# Fitting a nanobody to a DUF2703 domain, one mutation at a time

The target is a DUF2703 domain-containing protein from a Chloroflexota bacterium.

Target sequence: MPKIEFLYFADCPSHDRALALLRQALTEEGLNPAAVTIIEIKTEAEAEEYQFYGSPTIRVNGLDIAPLPPDISEPGLSCRGYQKADGRISPLPPLELMVQALRKANAVQ

Starting nanobody: QVQLVESGGGLVQAEGSLRLSCLVSGDIFGLNDVGWYRQAPGKQREFVARIRYTDSTKYADSVRGRFTISKDNSKKTLYLQMGSLQPEDTAVYYCRLNQFGAYWGQGTQVTVSS

In silico complex, binder last:
Amino acid sequence: MPKIEFLYFADCPSHDRALALLRQALTEEGLNPAAVTIIEIKTEAEAEEYQFYGSPTIRVNGLDIAPLPPDISEPGLSCRGYQKADGRISPLPPLELMVQALRKANAVQ
Amino acid sequence: QVQLVESGGGLVQAEGSLRLSCLVSGDIFGLNDVGWYRQAPGKQREFVARIRYTDSTKYADSVRGRFTISKDNSKKTLYLQMGSLQPEDTAVYYCRLNQFGAYWGQGTQVTVSS
Repeated sequence: MPKIEFLYFADCPSHDRALALLRQALTEEGLNPAAVTIIEIKTEAEAEEYQFYGSPTIRVNGLDIAPLPPDISEPGLSCRGYQKADGRISPLPPLELMVQALRKANAVQ
Repeated sequence: QVQLVESGGGLVQAEGSLRLSCLVSGDIFGLNDVGWYRQAPGKQREFVARIRYTDSTKYADSVRGRFTISKDNSKKTLYLQMGSLQPEDTAVYYCRLNQFGAYWGQGTQVTVSS
């Protein structure tokens, strides 16, 4: 069972939907959907401590499921956008990225 | 997709005021960590101000107290109210979306004469 972390800032959109999608991805990959460490980031200091660059952030074995933009300047209480396959930007991480990260983690183990 | 268009620049005398606007177009879910940067001739682009989804603001020390950043999510528009302008504020001003791969506008020239 890989280490699954879900980090979020409550004021940003879509984190409840993103967590539901993550649990769906875990179920589809034969993993326990309850085995997610959920971390609410409430302050700028916590964002720096956790290296949180926006809500939601999903990590599998410590690695973010999506690469951060190369010119991102600082961690903080921000809302994160994810690029979809059709080029649109969504606050919701694509299910495909979650599944890919989980499969990569399982292939290593 | 995402485009940013600045406006409101121009020539103004020292101690004057200007208000810059940045219209964001494209399929985005809202303004969430947007800011202003500026570049004077022969200098590196520098941070001016940014505003987060929560309306939390940050300013460069050189503009704190003189400039005010704001936004209107319904109009997808970022603003910079610039007061007490000085010749050293002369630059091209750019708006930026940090959360979407660092999208930049084309810039608007601000020239402050002495």

Every structure and every outcome below is computed, and no experiment stands behind any of them. Residues are numbered straight along each chain.

## CDR1: positions 27 and 29

The first round makes one mutation in the starting nanobody, F to Y at position 29. This CDR1 phenylalanine lies against a broad patch of the target: P13, C79, R80, G81, S90 and P91. Tyrosine keeps the ring and adds a hydroxyl. It seems that this swap is unfavorable to binding, as the model sees it. The prediction no longer places residue 29 reliably, so there are no new contacts to read. A likely reason is that the added polar group suits this largely greasy contact less well. The starting design stays the working design.

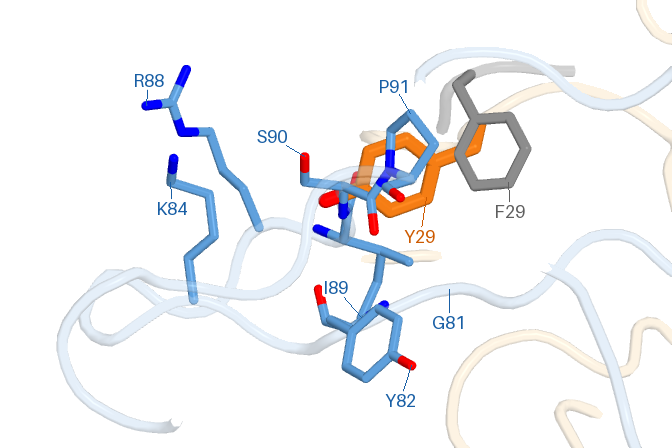
F to Y at position 29, with the old side chain in gray, the new one in orange and target residues including R88, I89, S90 and P91 in blue. Throughout, dashed lines are the polar contacts of just the one model drawn; the text goes by what most predictions agree on, which may be fewer bonds.

The next round changes two CDR1 residues together, D to L at position 27 and F to L at position 29. In the working design D27 sits beside the target's R88, an opposite charge, while F29 covers the patch just described. Per the model, binding after this pair of mutations moves downward relative to the working design. Neither leucine gets a dependable position. Leucine carries no charge to offer R88 and no aromatic ring to offer the patch, so either change could plausibly contribute, and the round can't separate them. Both are dropped.

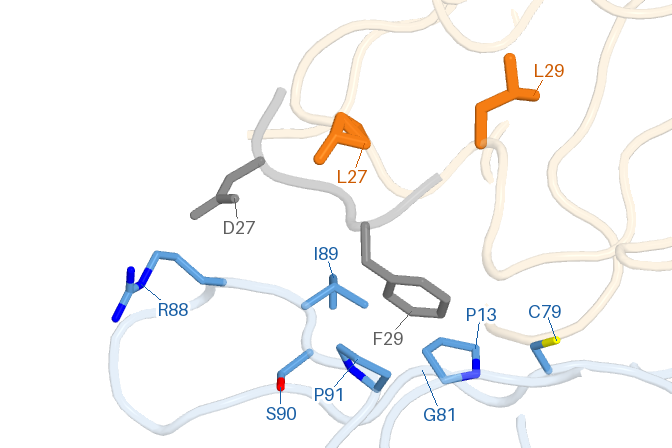
F to L at position 29 and D to L at position 27, near target residues P13, C79, R88, I89 and P91.

## Position 52 in CDR2, position 32 in CDR1

Now R becomes N at position 52, in CDR2. The arginine forms salt bridges with two target acids, E44 and E74, and rests against G76. Asparagine is polar but shorter and uncharged. The interaction made by the N52 variant is predicted to lose strength against the working design. The model can't settle on a placement for N52. The simplest inference is that a neutral side chain can't replace the charge pairing with the two glutamates. R52 stays.

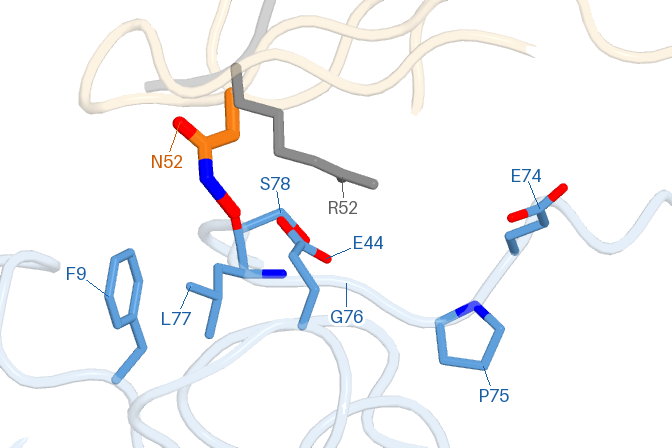
R to N at position 52, near target residues E44, E74, P75 and G76.

Back in CDR1, the following round changes N to G at position 32. The asparagine touches the target's C79 and its side chain hydrogen-bonds to that residue's backbone. Glycine has no side chain with which to do either. It seems that this mutation, placed in the working design, is favorable to binding, according to the prediction. G32 keeps only a faint contact with C79, and the whole nanobody settles differently. I28 now meets the target's I89 and R96 meets I72, while F29 loses C79 and R96 loses its salt bridge with D71. The gain may come from this resettling, though the contacts alone don't prove it. G32 is carried forward.

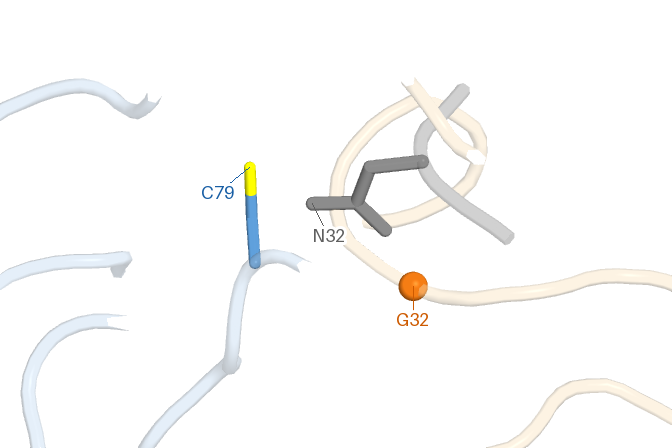
N to G at position 32, beside the target's C79.

## Where CDR2 and CDR3 meet the target's loops

At position 54 in CDR2, T becomes G. The threonine is a small side chain resting against the target's F9. Per the model, binding after this mutation moves downward from the working design. G54 has no trustworthy placement. Glycine removes the side chain that covered F9, and losing that small contact is a reasonable explanation. T54 stays.

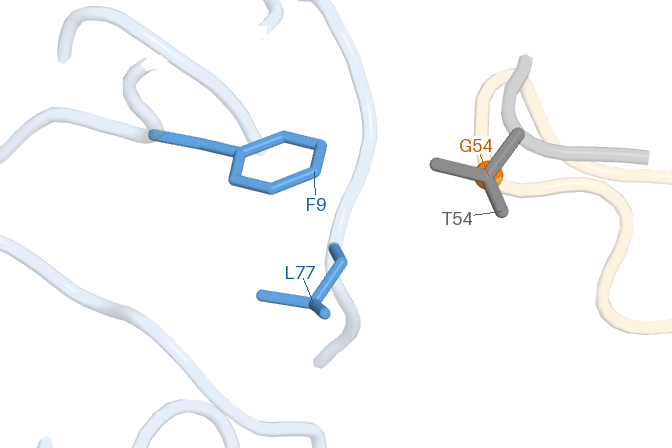
T to G at position 54, near target residues F9 and L77.

Two mutations come next, Y to L at position 53 in CDR2 and N to I at position 98 in CDR3. In the working design Y53 lies against the target's C79, and N98 only grazes S73 and E74. The interaction made by the double variant gains strength over the working design, by the model's estimate. L53 now rests on F9 and I98 on I72, both target residues. Around them, L31 picks up P13 and C79, and R96 regains its salt bridge with D71 while leaving I72. Two greasy side chains meeting greasy target residues is sensible chemistry, but the round doesn't show which mutation matters more. L53 and I98 are both carried forward.

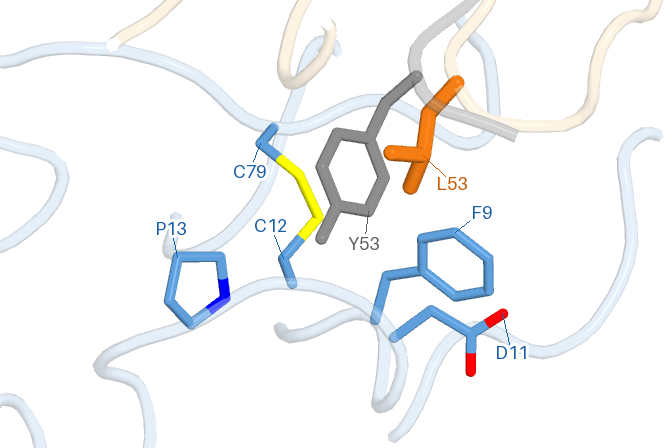
Y to L at position 53, near target residues F9, D11, C12, P13 and C79.

The next pair trims two side chains to nothing: L to G at position 53 and R to G at position 96 in CDR3. L53 covers the target's F9, and R96 holds the salt bridge with D71. It seems that this double mutation is unfavorable to binding in the model's view. Neither glycine keeps a lasting contact with the target, and a backbone-to-backbone hydrogen bond between the binder's Q99 and the target's G81 disappears too. One greasy contact and one charge pair go at once, so the loss can't be assigned to either. L53 and R96 stay.

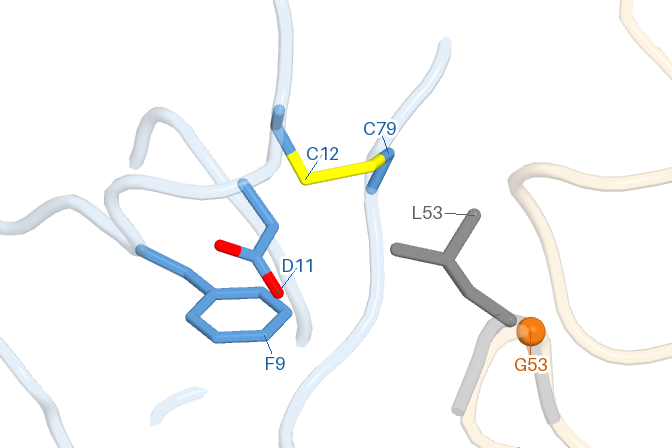
L to G at position 53, near target residues F9, D11, C12 and C79.

## Basic and aromatic side chains across CDR2 and CDR3

This round joins R to Q at position 50 in CDR2 with F to R at position 100 in CDR3. R50 makes a salt bridge with the target's E74, and F100 lies over C79, R80, G81 and I89. Per the model, binding after the two mutations moves sharply downward from the working design. Neither new residue is placed with any certainty. The pair removes a positive charge near an acid and brings one in near the target's R80, which plausibly hurts on both counts. The working design is unchanged.

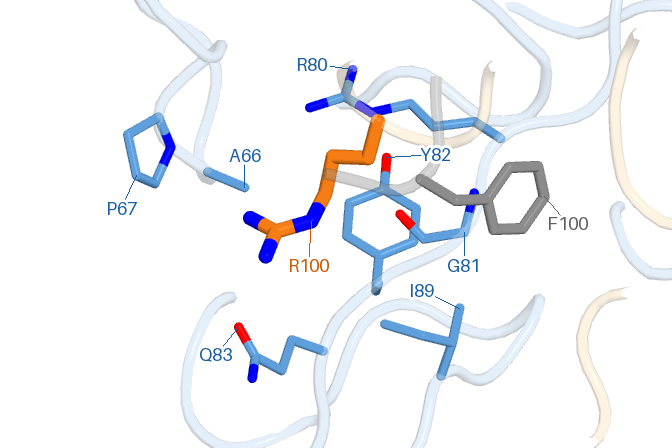
F to R at position 100, near target residues R80, G81, Y82 and I89.

Next come K to M at position 58 in CDR2 and Q to S at position 99 in CDR3. K58 forms a salt bridge with the target's E74. Q99 rests against R80 and shares the backbone hydrogen bond with G81. The interaction made by this variant loses much of its predicted strength against the working design. The model offers no reliable position for M58 or S99. Methionine has no charge for E74 and serine is shorter than glutamine, and the round leaves their shares of the loss open. Both mutations are dropped.

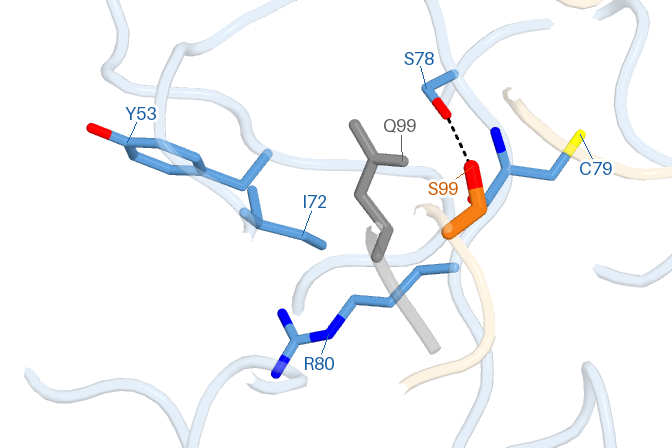
Q to S at position 99, near target residues I72, S78, C79 and R80.

Two neighbors in CDR2 change together, R to S at position 52 and L to I at position 53. R52 still bridges the target's E44 and E74, touches G76, and now also hydrogen-bonds through its side chain to the backbone of P75. L53 sits on F9. It seems that this pair is strongly unfavorable to binding, going by the prediction. Both new side chains lack a dependable placement. Serine, like asparagine earlier, is uncharged and short, so the missing salt bridges are the likelier cause, although the isoleucine can't be cleared. R52 and L53 stay.

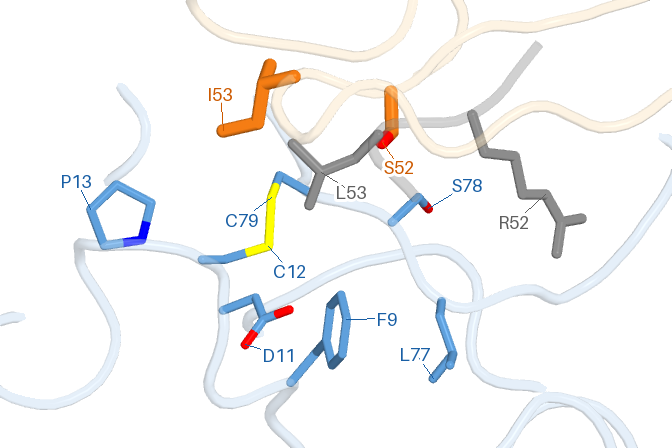
R to S at position 52 and L to I at position 53, near target residues F9, D11, L77 and S78.

## CDR1 in its new setting

F to Y at position 29 returns, this time in a changed background. In the current working design F29 has no lasting contact with the target. Per the model, binding after the mutation moves downward relative to the working design. Y29 makes no lasting contact either, and the one listed change is elsewhere: the binder's I98 lets go of the target's I72. Why a hydroxyl at position 29 would cause that, the contacts don't say. F29 stays.

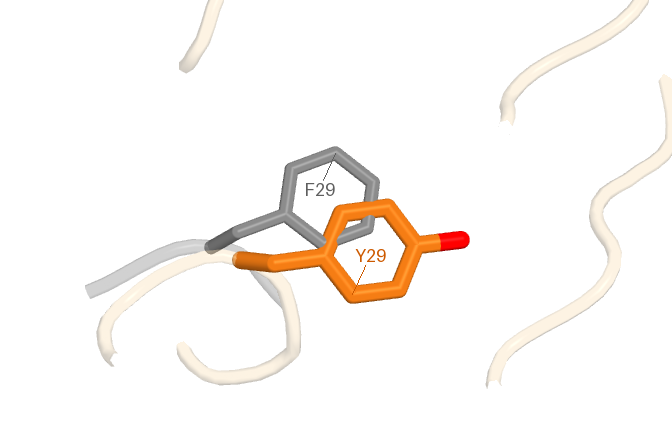
F to Y at position 29 in the current working design, with no target residue close enough to be drawn.

The following round pairs L to W at position 31 in CDR1 with R to H at position 52. L31 lies against the target's P13 and C79 and shares a backbone-to-backbone hydrogen bond with C79. R52 keeps its salt bridges and its bond to P75. The interaction made by the double variant is expected to be far weaker than that of the working design. Neither W31 nor H52 is confidently placed. Histidine is mostly uncharged at neutral pH, which would weaken the pairing with E44 and E74, and the much bulkier tryptophan may add trouble of its own. Neither mutation is kept.

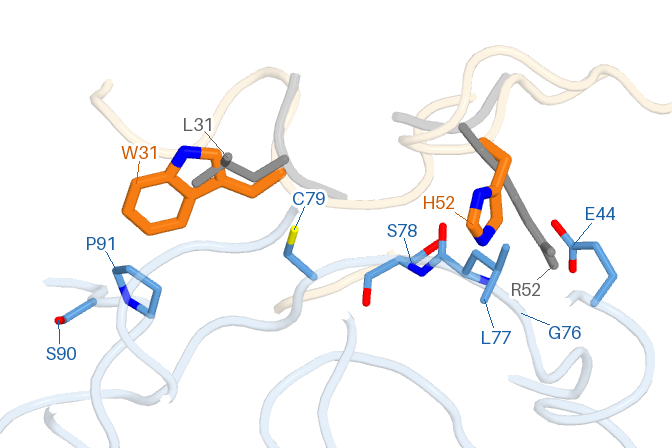
R to H at position 52 and L to W at position 31, near target residues E44, G76, C79, S90 and P91.

## CDR2 alongside the end of CDR3

Here R becomes A at position 52 and G becomes D at position 101, late in CDR3. R52 has the same contacts as before, and G101 has no lasting one. It seems that this combination is strongly unfavorable to binding, as modelled. Both new residues are left without a reliable position. Alanine can't form the salt bridges that R52 makes, while the effect of a new negative charge at position 101 stays unresolved. R52 and G101 stay.

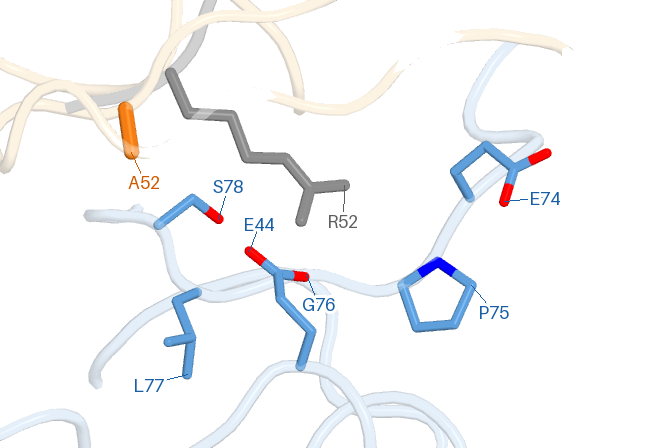
R to A at position 52, near target residues E44, E74, P75 and G76.

L to E at position 53 is joined by Y to F at position 103 in CDR3. L53 rests on the target's F9, and Y103 touches I89. Per the model, binding after these mutations falls far below that of the working design. The prediction fixes neither side chain. Glutamate puts a charge where a greasy side chain met an aromatic one, a probable penalty, though the loss of the hydroxyl at 103 isn't tested separately. Both are dropped.

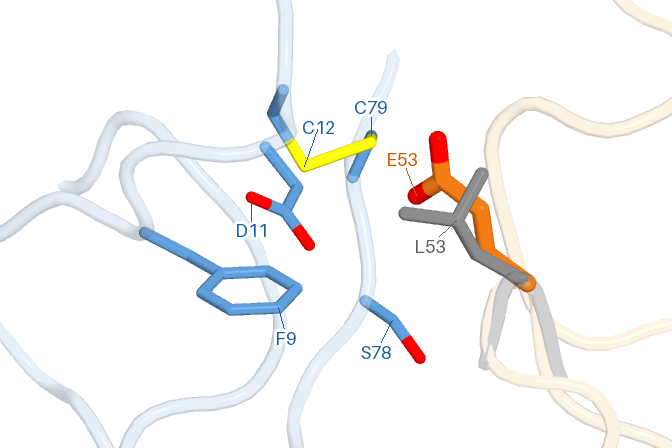
L to E at position 53, near target residues F9, D11, C12 and C79.

The next pair is K to D at position 58 and F to W at position 100. K58 bridges the target's E74, and F100 covers C79, R80, G81 and I89. The interaction made by this variant is predicted to lose most of its edge, ending far weaker than the working design. D58 and W100 both lack a dependable placement. Aspartate would set a negative charge near the target's glutamate, a likely source of repulsion, and the larger ring at 100 may or may not contribute. K58 and F100 stay.

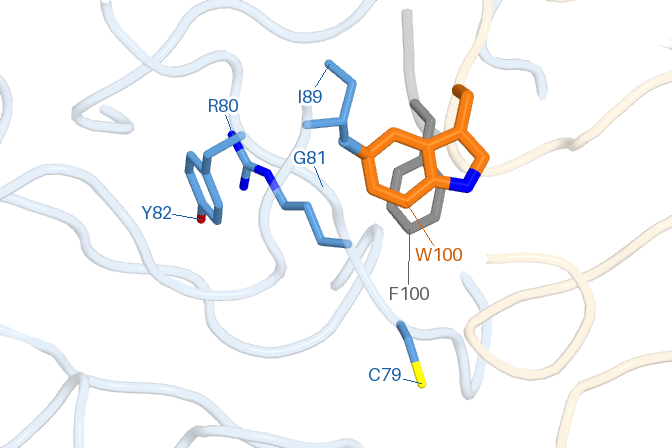
F to W at position 100, near target residues C79, R80, G81 and I89.

## Position 28 in CDR1 and position 101 in CDR3

This round changes I to F at position 28 and G to S at position 101. Neither original residue has a lasting contact with the target in the working design. It seems that the pair is favorable to binding, by the model's reckoning. F28 now lies against the target's I89 and P91, while S101 still touches nothing steadily. Q99 trades its backbone bond with G81 for a hydrogen bond to S78, and Y103 leaves I89. The new aromatic contact is the most visible candidate for the gain, but S101 was never tried alone. Both mutations are carried forward.

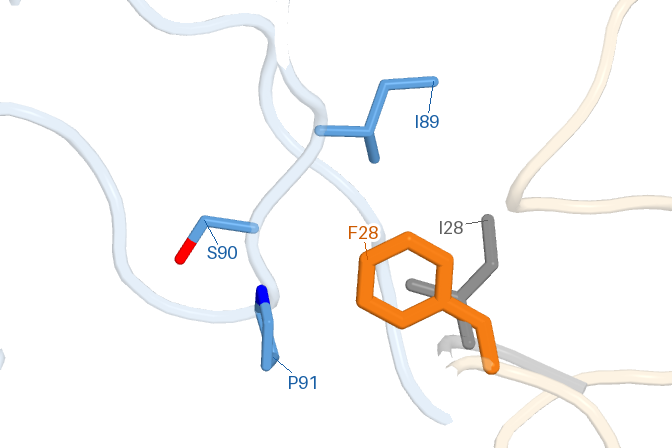
I to F at position 28, near target residues I89, S90 and P91.

That makes this last working design the best of all. It carries F28, G32, L53, I98 and S101, and is predicted to bind far better than the starting nanobody, with moderate confidence in the modelled interface.

Final nanobody: QVQLVESGGGLVQAEGSLRLSCLVSGDFFGLGDVGWYRQAPGKQREFVARIRLTDSTKYADSVRGRFTISKDNSKKTLYLQMGSLQPEDTAVYYCRLIQFSAYWGQGTQVTVSS

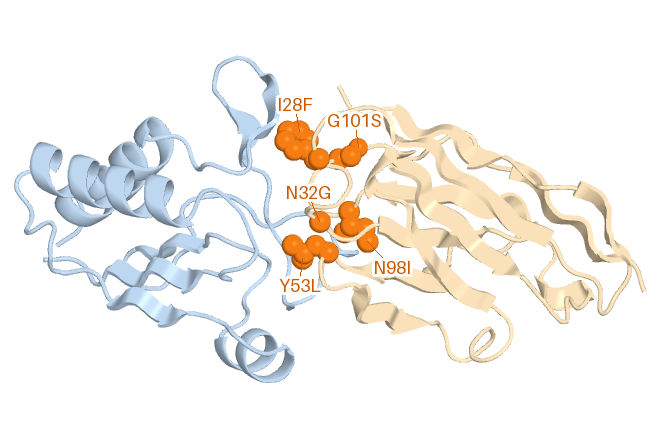
The whole final complex, with the target in pale blue, the nanobody in pale orange and the side chains that differ from the start as orange spheres.

## What this target wants from a binder

The predictions favor positive charge in CDR2, facing the target's acids. R52 pairs with E44 and E74, and N, S, H and A all rank worse there, though only N was tried alone. R50 and K58 also pair with E74. Losing either charge coincides with a large predicted drop, always alongside a second mutation, so keeping both is the cautious choice.

Next to that charge, the target's F9 favors modest, uncharged cover. T54 supplies some, and cutting it to glycine alone is unfavorable. L53 supplies more: it arrived in a favorable pair, while G, I and E each appeared in unfavorable ones.

CDR1 favors greasy side chains with a glycine among them. F28 reaches I89 and P91, L31 reaches P13 and C79, and G32 improves the prediction by itself. F29 is best left alone, since tyrosine ranks worse in two backgrounds, even where the ring touches nothing.

In CDR3, I98 suits I72 and F100 suits the stretch from C79 to G81. Arginine and tryptophan at 100 both appear in pairs that fare much worse. Position 101 tolerates serine in a favorable pair, whereas aspartate appears in a poor one.

The things to avoid, then, are neutralizing or reversing the basic residues near E44 and E74, putting charge against F9, and stripping away the small contacts around it. One open question is the binder's D33, which hydrogen-bonds to S78 but sits close to the like-charged E74. No round changes it.